The site to be covered on the magnesium transporter MgtE N-terminal domain-containing protein from Bacillus thuringiensis poses a problem of mixed chemistry. It is a largely helical surface where leucine, isoleucine, valine and proline lie beside acidic side chains, so a nanobody has to bury the greasy parts while accommodating the charges. All structures and binding outcomes here are computed predictions, and none comes from an assay.

Target sequence: VHELIKNKSYDIAMEMKGFQHKDQISLIKCFPTEKGAKILSYITPEEQYNICTNLPVDKGGELLARQSIDDLVDVILSIHPLQAEKLIQLLS

Starting nanobody: QVQLVESGGGLVQAGGSLRLSCAASGFTGPIFLTAWYRQAPGKEREWVAAIEGKTGEAKYADSVKGRFTISRDNAKNTVYLQMNSLKPEDTAVYYCYVLSRRSYWGQGTQVTVSA

Predicted starting complex, target first:
Amino acid sequence: VHELIKNKSYDIAMEMKGFQHKDQISLIKCFPTEKGAKILSYITPEEQYNICTNLPVDKGGELLARQSIDDLVDVILSIHPLQAEKLIQLLS
Amino acid sequence: QVQLVESGGGLVQAGGSLRLSCAASGFTGPIFLTAWYRQAPGKEREWVAAIEGKTGEAKYADSVKGRFTISRDNAKNTVYLQMNSLKPEDTAVYYCYVLSRRSYWGQGTQVTVSA
């Protein structure tokens, strides 16, 4: 974790792809919201959905709110409409 | 209460054009995204084009880029899909979709492109 904290967000995202889902969630919790959001911007829409919806509601919403509008729209269009509904509800 | 009404579908020859309209009414909250989806017989519904609610930025599926244009008339609360250079593969029911707090769907309008 300490060595990963020094890495660029892209490198962390690539390393995280090899983690089990539980460990991906735990890792994202360890970063400040701004860096967590940047890391999430490099992973797949399905992984973003799974991570954000399995975090505490406040934390998932904070991470999504830090995404660029462009990235968030890409996620929404890439997942099932019912999943998109759940994802956007985190922002309220 | 919330209504999405699509219009502009029909039968057209390959290479032709159609313009779809989606008139929205009854929304009380912010609209995050307005999009067109389509569903061909025996296939899953797929997104085609979208307009982001705050910025007005348009996005397109690769299969329609350069042929379709999405636009919005805020005064009329209407979103348009201009479909040019139509192909038989574009034959589908086209649905208007609005993401606000929930997903809302129109009834669909049929587009048929003959060879």
């Amino acid at each position: 974790v300490h060595e990963l904290i020094k890495n660029k967000s892209y490198d962390i995202a690539m390393e995280m792809k090899g983690f089990q889902h539980k460990d991906q969630i735990s890792l994202i919790k360890c970063f400040p919201t701004e860096k967590g959001a940047k890391i999430l911007s490099y992973i797949t829409p399905e992984e973003q959905y799974n991570i954000c919806t399995n975090l505490p509601v406040d934390k998932g919403g904070e991470l999504l709110a830090r995404q660029s509008i462009d990235d968030l729209v890409d996620v929404i269009l890439s997942i099932h409409p019912l999943q998109a509904e759940k994802l956007i509800q985190l922002l309220s | 209460q919330v209504q999405l009404v699509e219009s502009g579908g029909g039968l057209v020859q390959a290479g032709g054009s159609l313009r779809l309209s989606c008139a929205a009414s009854g929304f009380t909250g912010p609209i995050f995204l307005t999009a067109w989806y389509r569903q061909a017989p025996g296939k899953e519904r797929e997104w085609v084009a979208a307009i982001e609610g705050k910025t007005g930025e348009a996005k397109y599926a690769d299969s329609v880029k350069g042929r379709f244009t999405i636009s919005r008339d805020n005064a009329k609360n209407t979103v348009y899909l201009q479909m040019n250079s139509l192909k038989p593969e574009d034959t589908a029911v086209y649905y208007c979709y609005v993401l606000s707090r929930r997903s809302y769907w129109g009834q669909g309008t049929q587009v048929t492109v003959s060879a």

Numbering runs sequentially along each chain, without an antibody scheme. Mutations are always in the nanobody, and each mutant is compared with the parent, the best design up to that point.

In the starting model, the nanobody's CDR1 and CDR2 lie over the target's helical stretch from Ile69 to Leu77, with Lys59 reaching the target's Asp70 and Asp74. CDR3 extends to the target's Glu85 and Ile88, while the nanobody's Tyr37, Tyr97 and Trp105 gather around the target's Pro81.

## Mutant 1

F32L with K59S is predicted to bind far worse, and the starting design remains the parent. In CDR1, Phe32 lies against the target's Leu72, Ile76 and Ile88; in CDR2, Lys59 forms salt bridges with its Asp70 and Asp74. The mutant cannot be placed reliably. Less nonpolar bulk and lost charge pairing are both plausible causes.

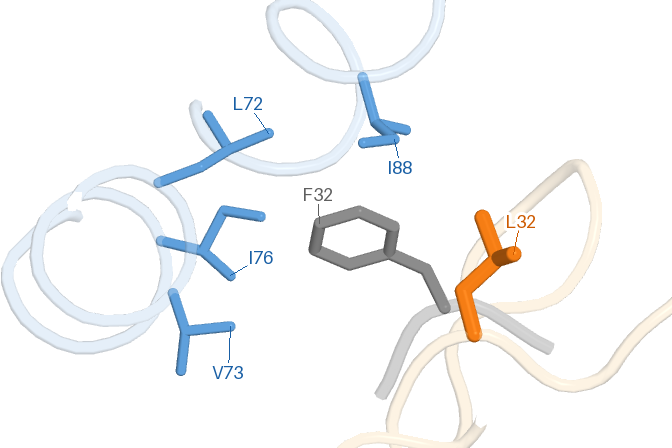
F32L overlaid on the parent's pose, with the old side chain gray, the new one orange, and target residues Leu72, Val73, Ile76 and Ile88 blue. Only one of the repeated predictions is pictured each time, with dashes for its possible hydrogen bonds; the description keeps to bonds found in a majority of the models.

## Mutant 2

E57I, in CDR2, ranks higher and becomes the parent. Glu57 sits close to the target's Asp70, like charge against like charge. Isoleucine makes no persistent contact here, so the gain probably comes from relieving repulsion. Elsewhere, the nanobody's Arg101 gains a backbone hydrogen bond to the target's Gln89.

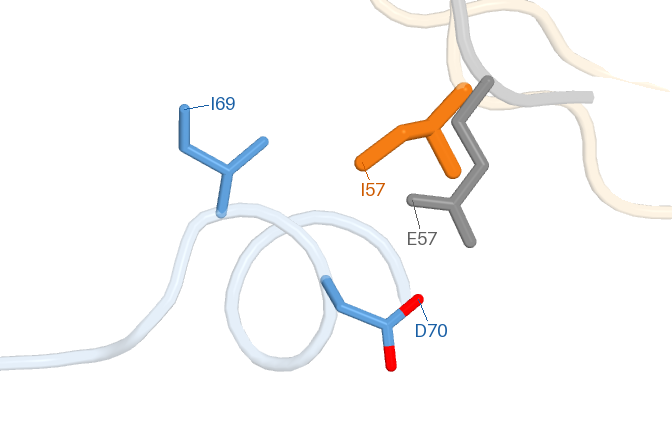
E57I beside the target's Ile69 and Asp70.

## Mutant 3

With A50F, I57R and R102N, predicted affinity is much lower, and the parent stays. Ala50 in CDR2 meets the target's Leu77, Ile57 has no regular partner, and Arg102 in CDR3 rests against the target's Glu85. No dependable pose emerges. A phenyl ring may not fit where a methyl group does, but the other mutations could also contribute.

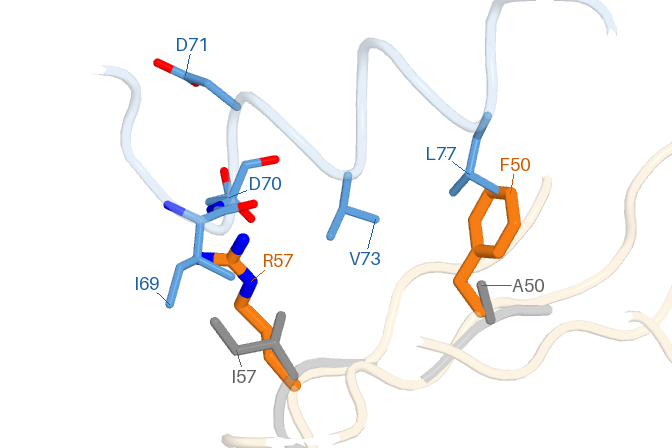
A50F and I57R overlaid on the parent's pose, near the target's Ile69, Asp70, Val73 and Leu77.

## Mutant 4

The combination of F32L, E52Q and S103G ranks lower and is dropped. In the parent, Phe32 covers a nonpolar patch, Glu52 in CDR2 touches the target's Ile69 and Val73, and Ser103 in CDR3 hydrogen-bonds to the backbone of its Pro81. Glycine has no side chain to offer such a bond, but the mutant's pose is too uncertain to show what is lost.

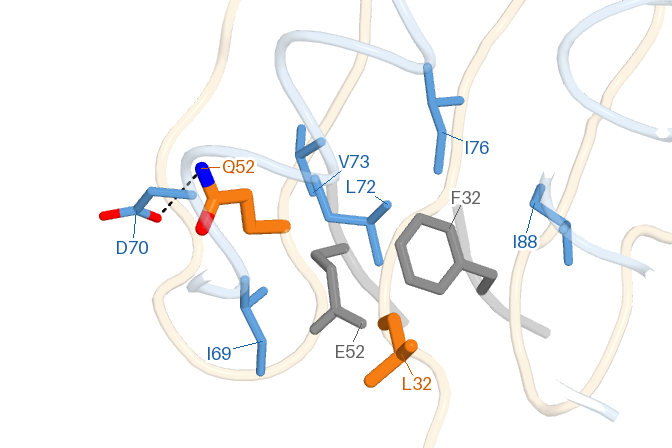
F32L and E52Q with the target's Ile69, Val73, Ile76 and Ile88.

## Mutant 5

K54S, T55L and R101F together are predicted to bind better, and all pass into the new parent. In CDR2, position 54 stays clear of the target, while Leu55 settles against the target's Ile69, which threonine only grazes. In CDR3, Phe101 keeps the backbone hydrogen bond to the target's Gln89 and adds packing with Ile88, Gln89, Leu91 and Ser92. The nanobody's Ser103 gains a backbone hydrogen bond to the target's Glu85, though Phe32 loses the target's Val73 and Ile76. Extra nonpolar burial at both ends of the site is a likely explanation.

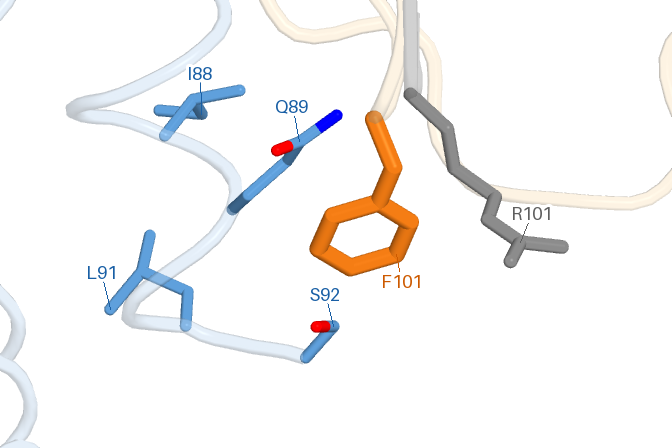
R101F among the target's Ile88, Gln89, Leu91 and Ser92.

## Mutant 6

Predicted affinity falls steeply with F32W and L99I, so neither is kept. Trp32 retains the target's Ile88 and adds Leu91. In CDR3, Leu99 spans the target's Ile76, Ala84 and Ile88, but isoleucine misses Ile76. The nanobody's Ser103 also loses its hydrogen bonds. The larger ring or the branch nearer the backbone may unsettle CDR3.

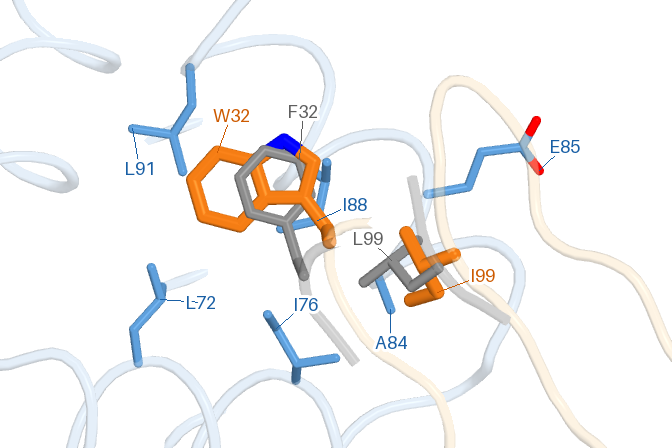
L99I and F32W facing the target's Ile76, Ala84, Ile88 and Leu91.

## Mutant 7

K59E alone ranks far lower, leaving the parent in place. The salt bridges to the target's Asp70 and Asp74 disappear, as does contact with Val73, and the new carboxylate sits near Asp74. Contact with the target's Leu77 survives. Exchanging attraction for repulsion most likely explains the loss.

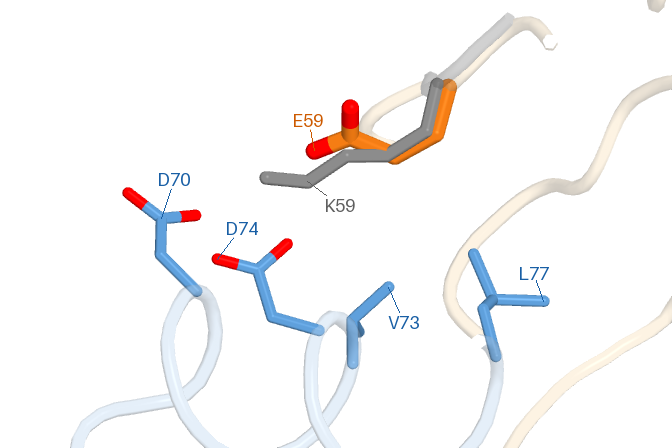
K59E near the target's Asp70, Val73, Asp74 and Leu77.

## Mutant 8

L55I leaves predicted affinity essentially unchanged, and the parent keeps leucine. Both isomers lie against the target's Ile69, suggesting that this position tolerates either branching pattern. New contacts from the nanobody's Trp47 to the target's Leu77 backbone, and from Ile57 to the target's Asp70, bring no evident benefit.

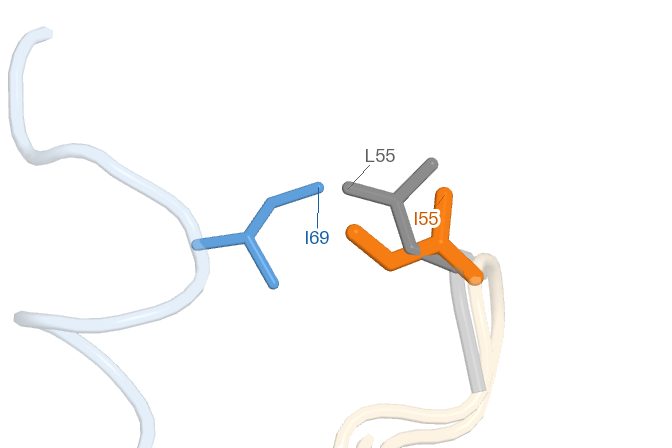
L55I next to the target's Ile69.

## Mutant 9

The mutant carrying L55W, L99D and R102K is predicted to bind much worse and is set aside. The original side chains meet the target's Ile69, its Ile76–Ala84–Ile88 patch and its Glu85, respectively. The new complex cannot be modelled with confidence. Burying aspartate in that nonpolar patch is the most obvious suspect, although it is not tested separately.

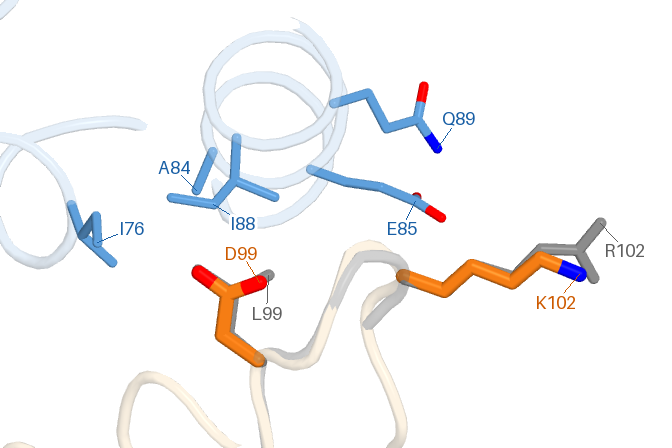
L99D and R102K overlaid on the parent's pose, near the target's Ile76, Ala84, Glu85 and Ile88.

## Mutant 10

F32M, Y97H and R102K give a far lower ranking, and the parent stands. Phe32 contacts the target's Ile88, Tyr97 in CDR3 its Pro81, and Arg102 its Glu85. Aromatic faces suit proline rings, and the smaller, more polar histidine may serve less well. Without a reliable pose, the cause stays open.

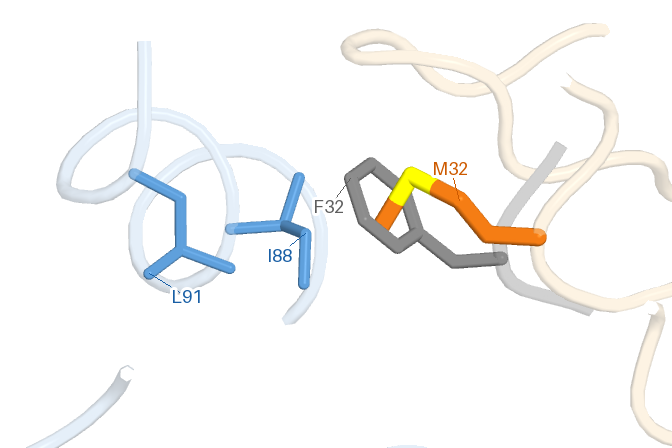
F32M overlaid on the parent's pose, by the target's Ile88 and Leu91.

## Mutant 11

Predicted affinity is higher with A58I and S103N, and this mutant becomes the parent. Position 58 in CDR2 makes no lasting target contact before or after. Asn103 preserves serine's hydrogen bonds, to the backbone of the target's Pro81 and through a backbone group to Glu85, and now nestles against both residues. The Trp47 and Ile57 contacts seen with L55I also appear. Asparagine's fuller fit may explain the gain, though an indirect effect of Ile58 is possible.

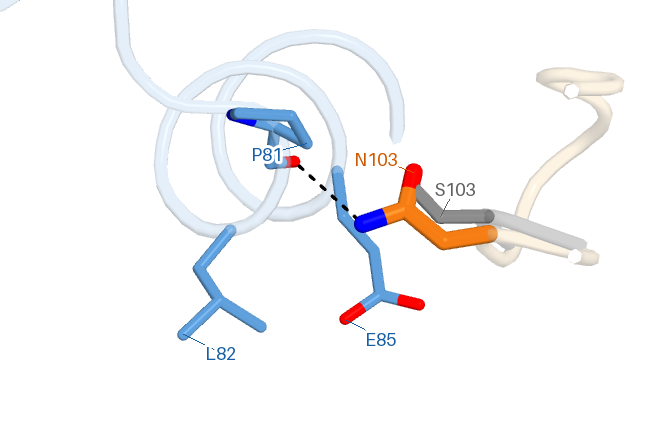
S103N with the target's Pro81, Leu82 and Glu85.

## Mutant 12

F101L plus N103H is predicted to bind far worse and is not retained. Phe101 lies against the target's Leu91 and Ser92, and Asn103 ties CDR3 to its Pro81 and Glu85. The mutant has no well-defined placement. Leucine lacks the flat ring and histidine is bulkier than the amide, so either could spoil the fit.

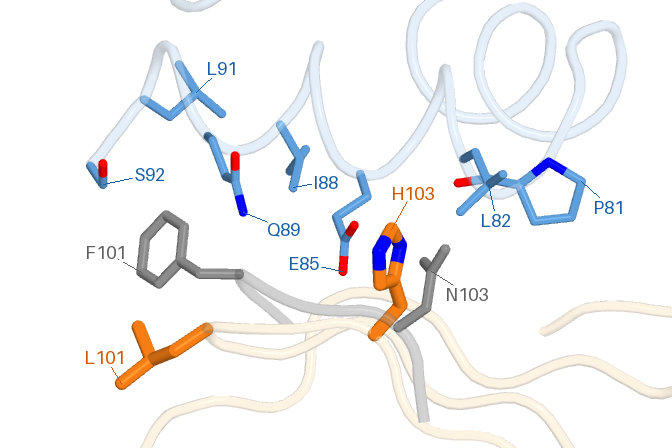
N103H and F101L overlaid on the parent's pose, along the target's Pro81, Glu85, Leu91 and Ser92.

## Mutant 13

With S54F and L99Q the design ranks much lower, so the parent continues. Ser54 only brushes the target's Ile69, and phenylalanine finds no stable partner. Gln99 keeps the target's Ile88 but gives up Ile76 and Ala84, and Asn103 loosens against the target's Pro81. A polar amide probably suits this patch poorly, and new CDR1 contacts with the target's Ile76 and Leu91 do not compensate.

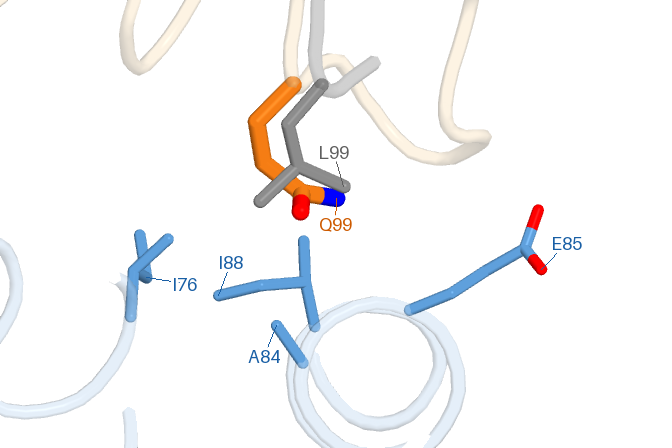
L99Q facing the target's Ile76, Ala84, Glu85 and Ile88.

## Mutant 14

I57E, F101R and N103A lower predicted affinity sharply, and all are discarded. In the parent, Ile57 touches the target's Ile69 and Asp70. Glutamate brings back the repulsion with Asp70, which the nanobody's Glu52 now approaches too. Arg101 only skims the target's Gln89 and Ser92, and Ala103 touches its Glu85 without hydrogen bonding. Both ends of the interface appear to suffer.

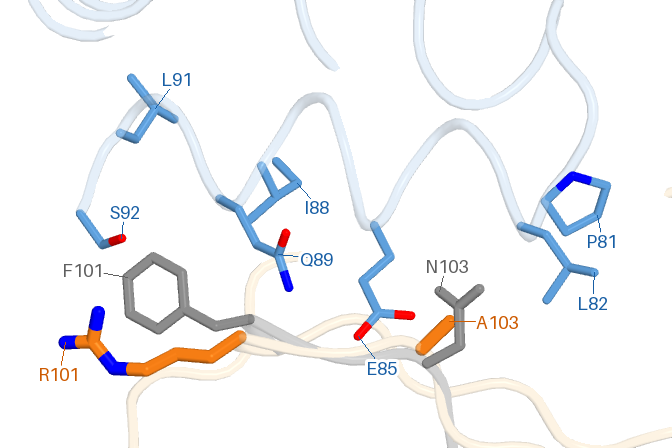
F101R and N103A with the target's Pro81, Glu85, Gln89 and Ser92.

## Mutant 15

The set F32L, L99I and F101V ranks far below the parent, which is retained. Leu32 scarcely reaches the target's Ile88, Ile99 loses its Ala84, and Val101 no longer holds any target contact. The nanobody's Leu33 also lets go of the target's Leu77, and Tyr97 and Asn103 lose interactions with its Pro81. Hydrophobicity alone seems insufficient without the size and shape to fill the surface.

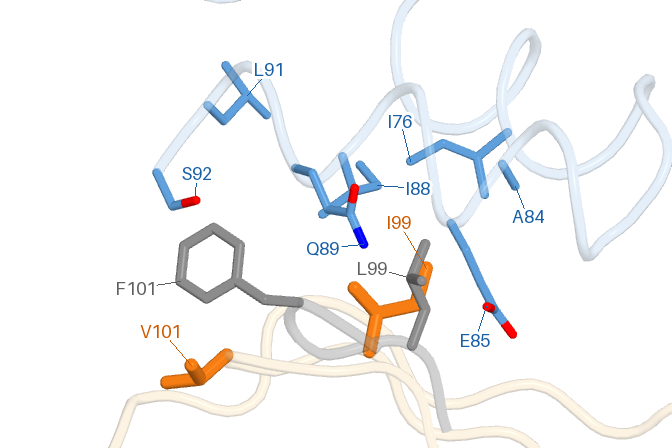
L99I and F101V near the target's Ile76, Ala84, Ile88 and Leu91.

## Mutant 16

Binding is predicted to be much worse with L33Y, E52L and Y97F, and none carries forward. Leu33 in CDR1 sits against the target's Val73 and Leu77, Glu52 against its Ile69 and Val73, and Tyr97 against its Pro81. The model settles on no trustworthy arrangement. Tyr33 may crowd the helix, but the contacts cannot establish that.

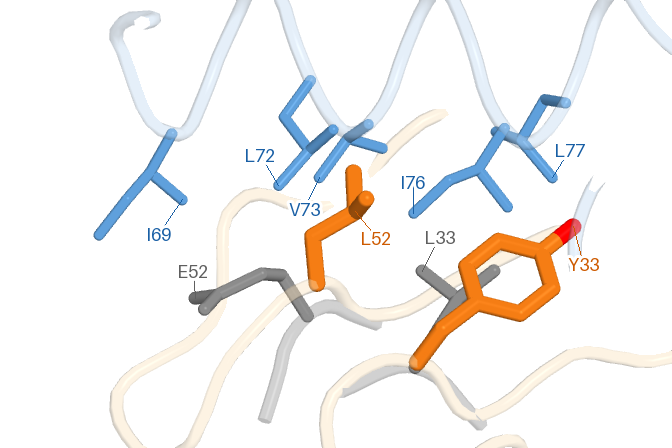
E52L and L33Y overlaid on the parent's pose, by the target's Ile69, Val73 and Leu77.

## Mutant 17

F101R and N103S, both returns to starting residues, rank lower and are not adopted. Arg101 loses the backbone hydrogen bond to the target's Gln89 and the packing with Leu91 and Ser92. Ser103 keeps only the bond to the backbone of the target's Pro81, while Arg102 regains contact with its Glu85. This supports the value of Phe101 and Asn103 as a pair, without dividing the credit.

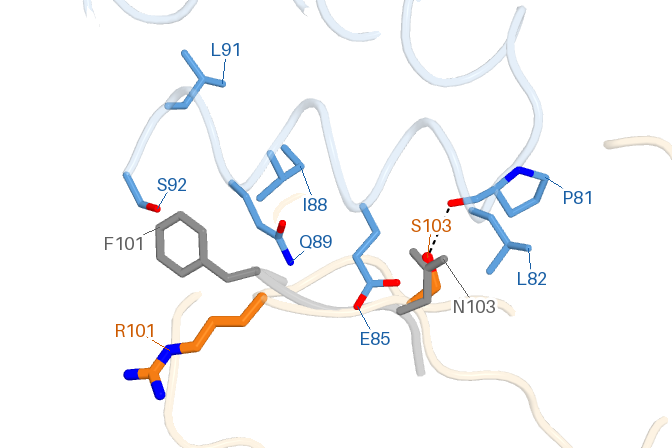
F101R and N103S alongside the target's Pro81, Glu85, Gln89 and Leu91.

## Mutant 18

For E52I, Y97I and S100L, predicted affinity is far lower, and the parent is unchanged. Glu52 meets the target's Ile69 and Val73, Tyr97 its Pro81, and Ser100 in CDR3 just reaches its Ile88. Aliphatic replacements look reasonable beside such partners, yet no convincing pose results. The contacts do not explain why.

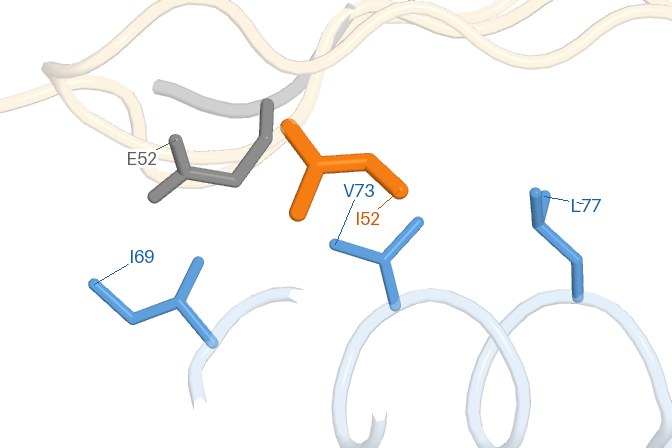
E52I overlaid on the parent's pose, near the target's Ile69, Val73 and Leu77.

## Mutant 19

L99R on its own is predicted to bind far worse, and leucine stays. Leu99 fills the space among the target's Ile76, Ala84 and Ile88, whereas the arginine mutant cannot be positioned with confidence. A long, charged side chain presumably fits this nonpolar patch badly, even with the target's Glu85 nearby.

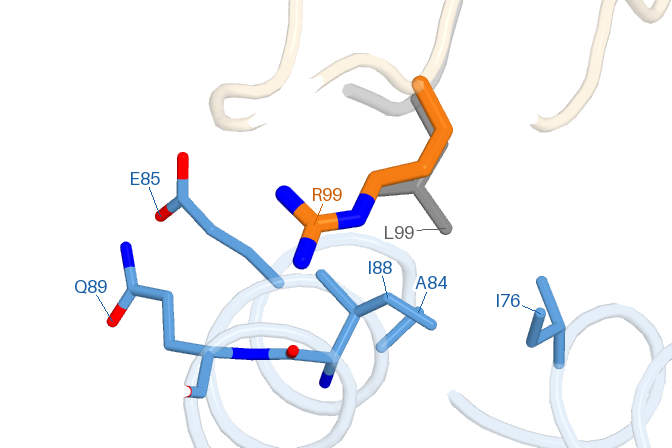
L99R overlaid on the parent's pose, among the target's Ile76, Ala84, Glu85 and Ile88.

## What this target wants

The best design is mutant 11, which carries K54S, T55L, E57I, A58I, R101F and S103N. It ranks far higher than the start, and its interface is predicted with confidence.

Final nanobody: QVQLVESGGGLVQAGGSLRLSCAASGFTGPIFLTAWYRQAPGKEREWVAAIEGSLGIIKYADSVKGRFTISRDNAKNTVYLQMNSLKPEDTAVYYCYVLSFRNYWGQGTQVTVSA

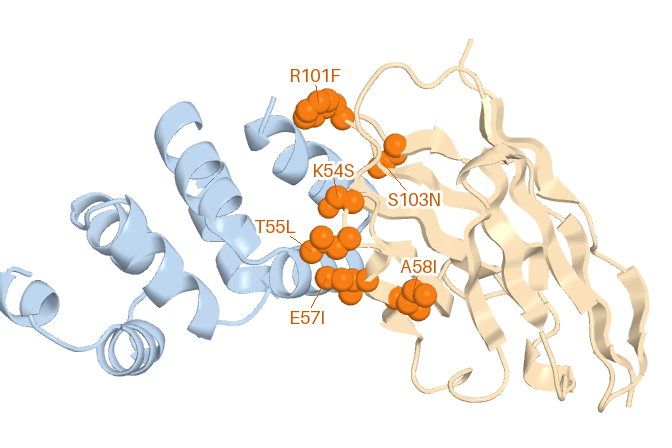
The final complex, with the target pale blue, the nanobody pale orange, and side chains that differ from the start as orange spheres.

At the target's Asp70 and Asp74, the predictions favor lysine at nanobody position 59 and an uncharged residue such as isoleucine at 57. Over the target's Ile76, Ala84 and Ile88, they favor leucine at 99. These positions have the clearest support, because single mutations test them.

Combined mutations point to phenylalanine at nanobody position 101, against the target's Leu91 and Ser92, and asparagine at 103, hydrogen-bonding around its Pro81 and Glu85. Leucine or isoleucine at 55 suits the target's Ile69. Every mutant replacing Phe32, Glu52 or Tyr97 ranks lower, though always with other changes present. The nanobody's Leu33, Trp47 and Ala50 cover the target's Leu77, and Tyr37 and Trp105 join Tyr97 around its Pro81.

The predictions argue against acidic side chains at nanobody positions 57 and 59, against charged or polar ones at 99, and, more tentatively, against shrinking the aromatic residues or adding bulk at 33 and 50. They favor closely fitted nonpolar side chains, with a positive charge placed against the target's aspartate pair.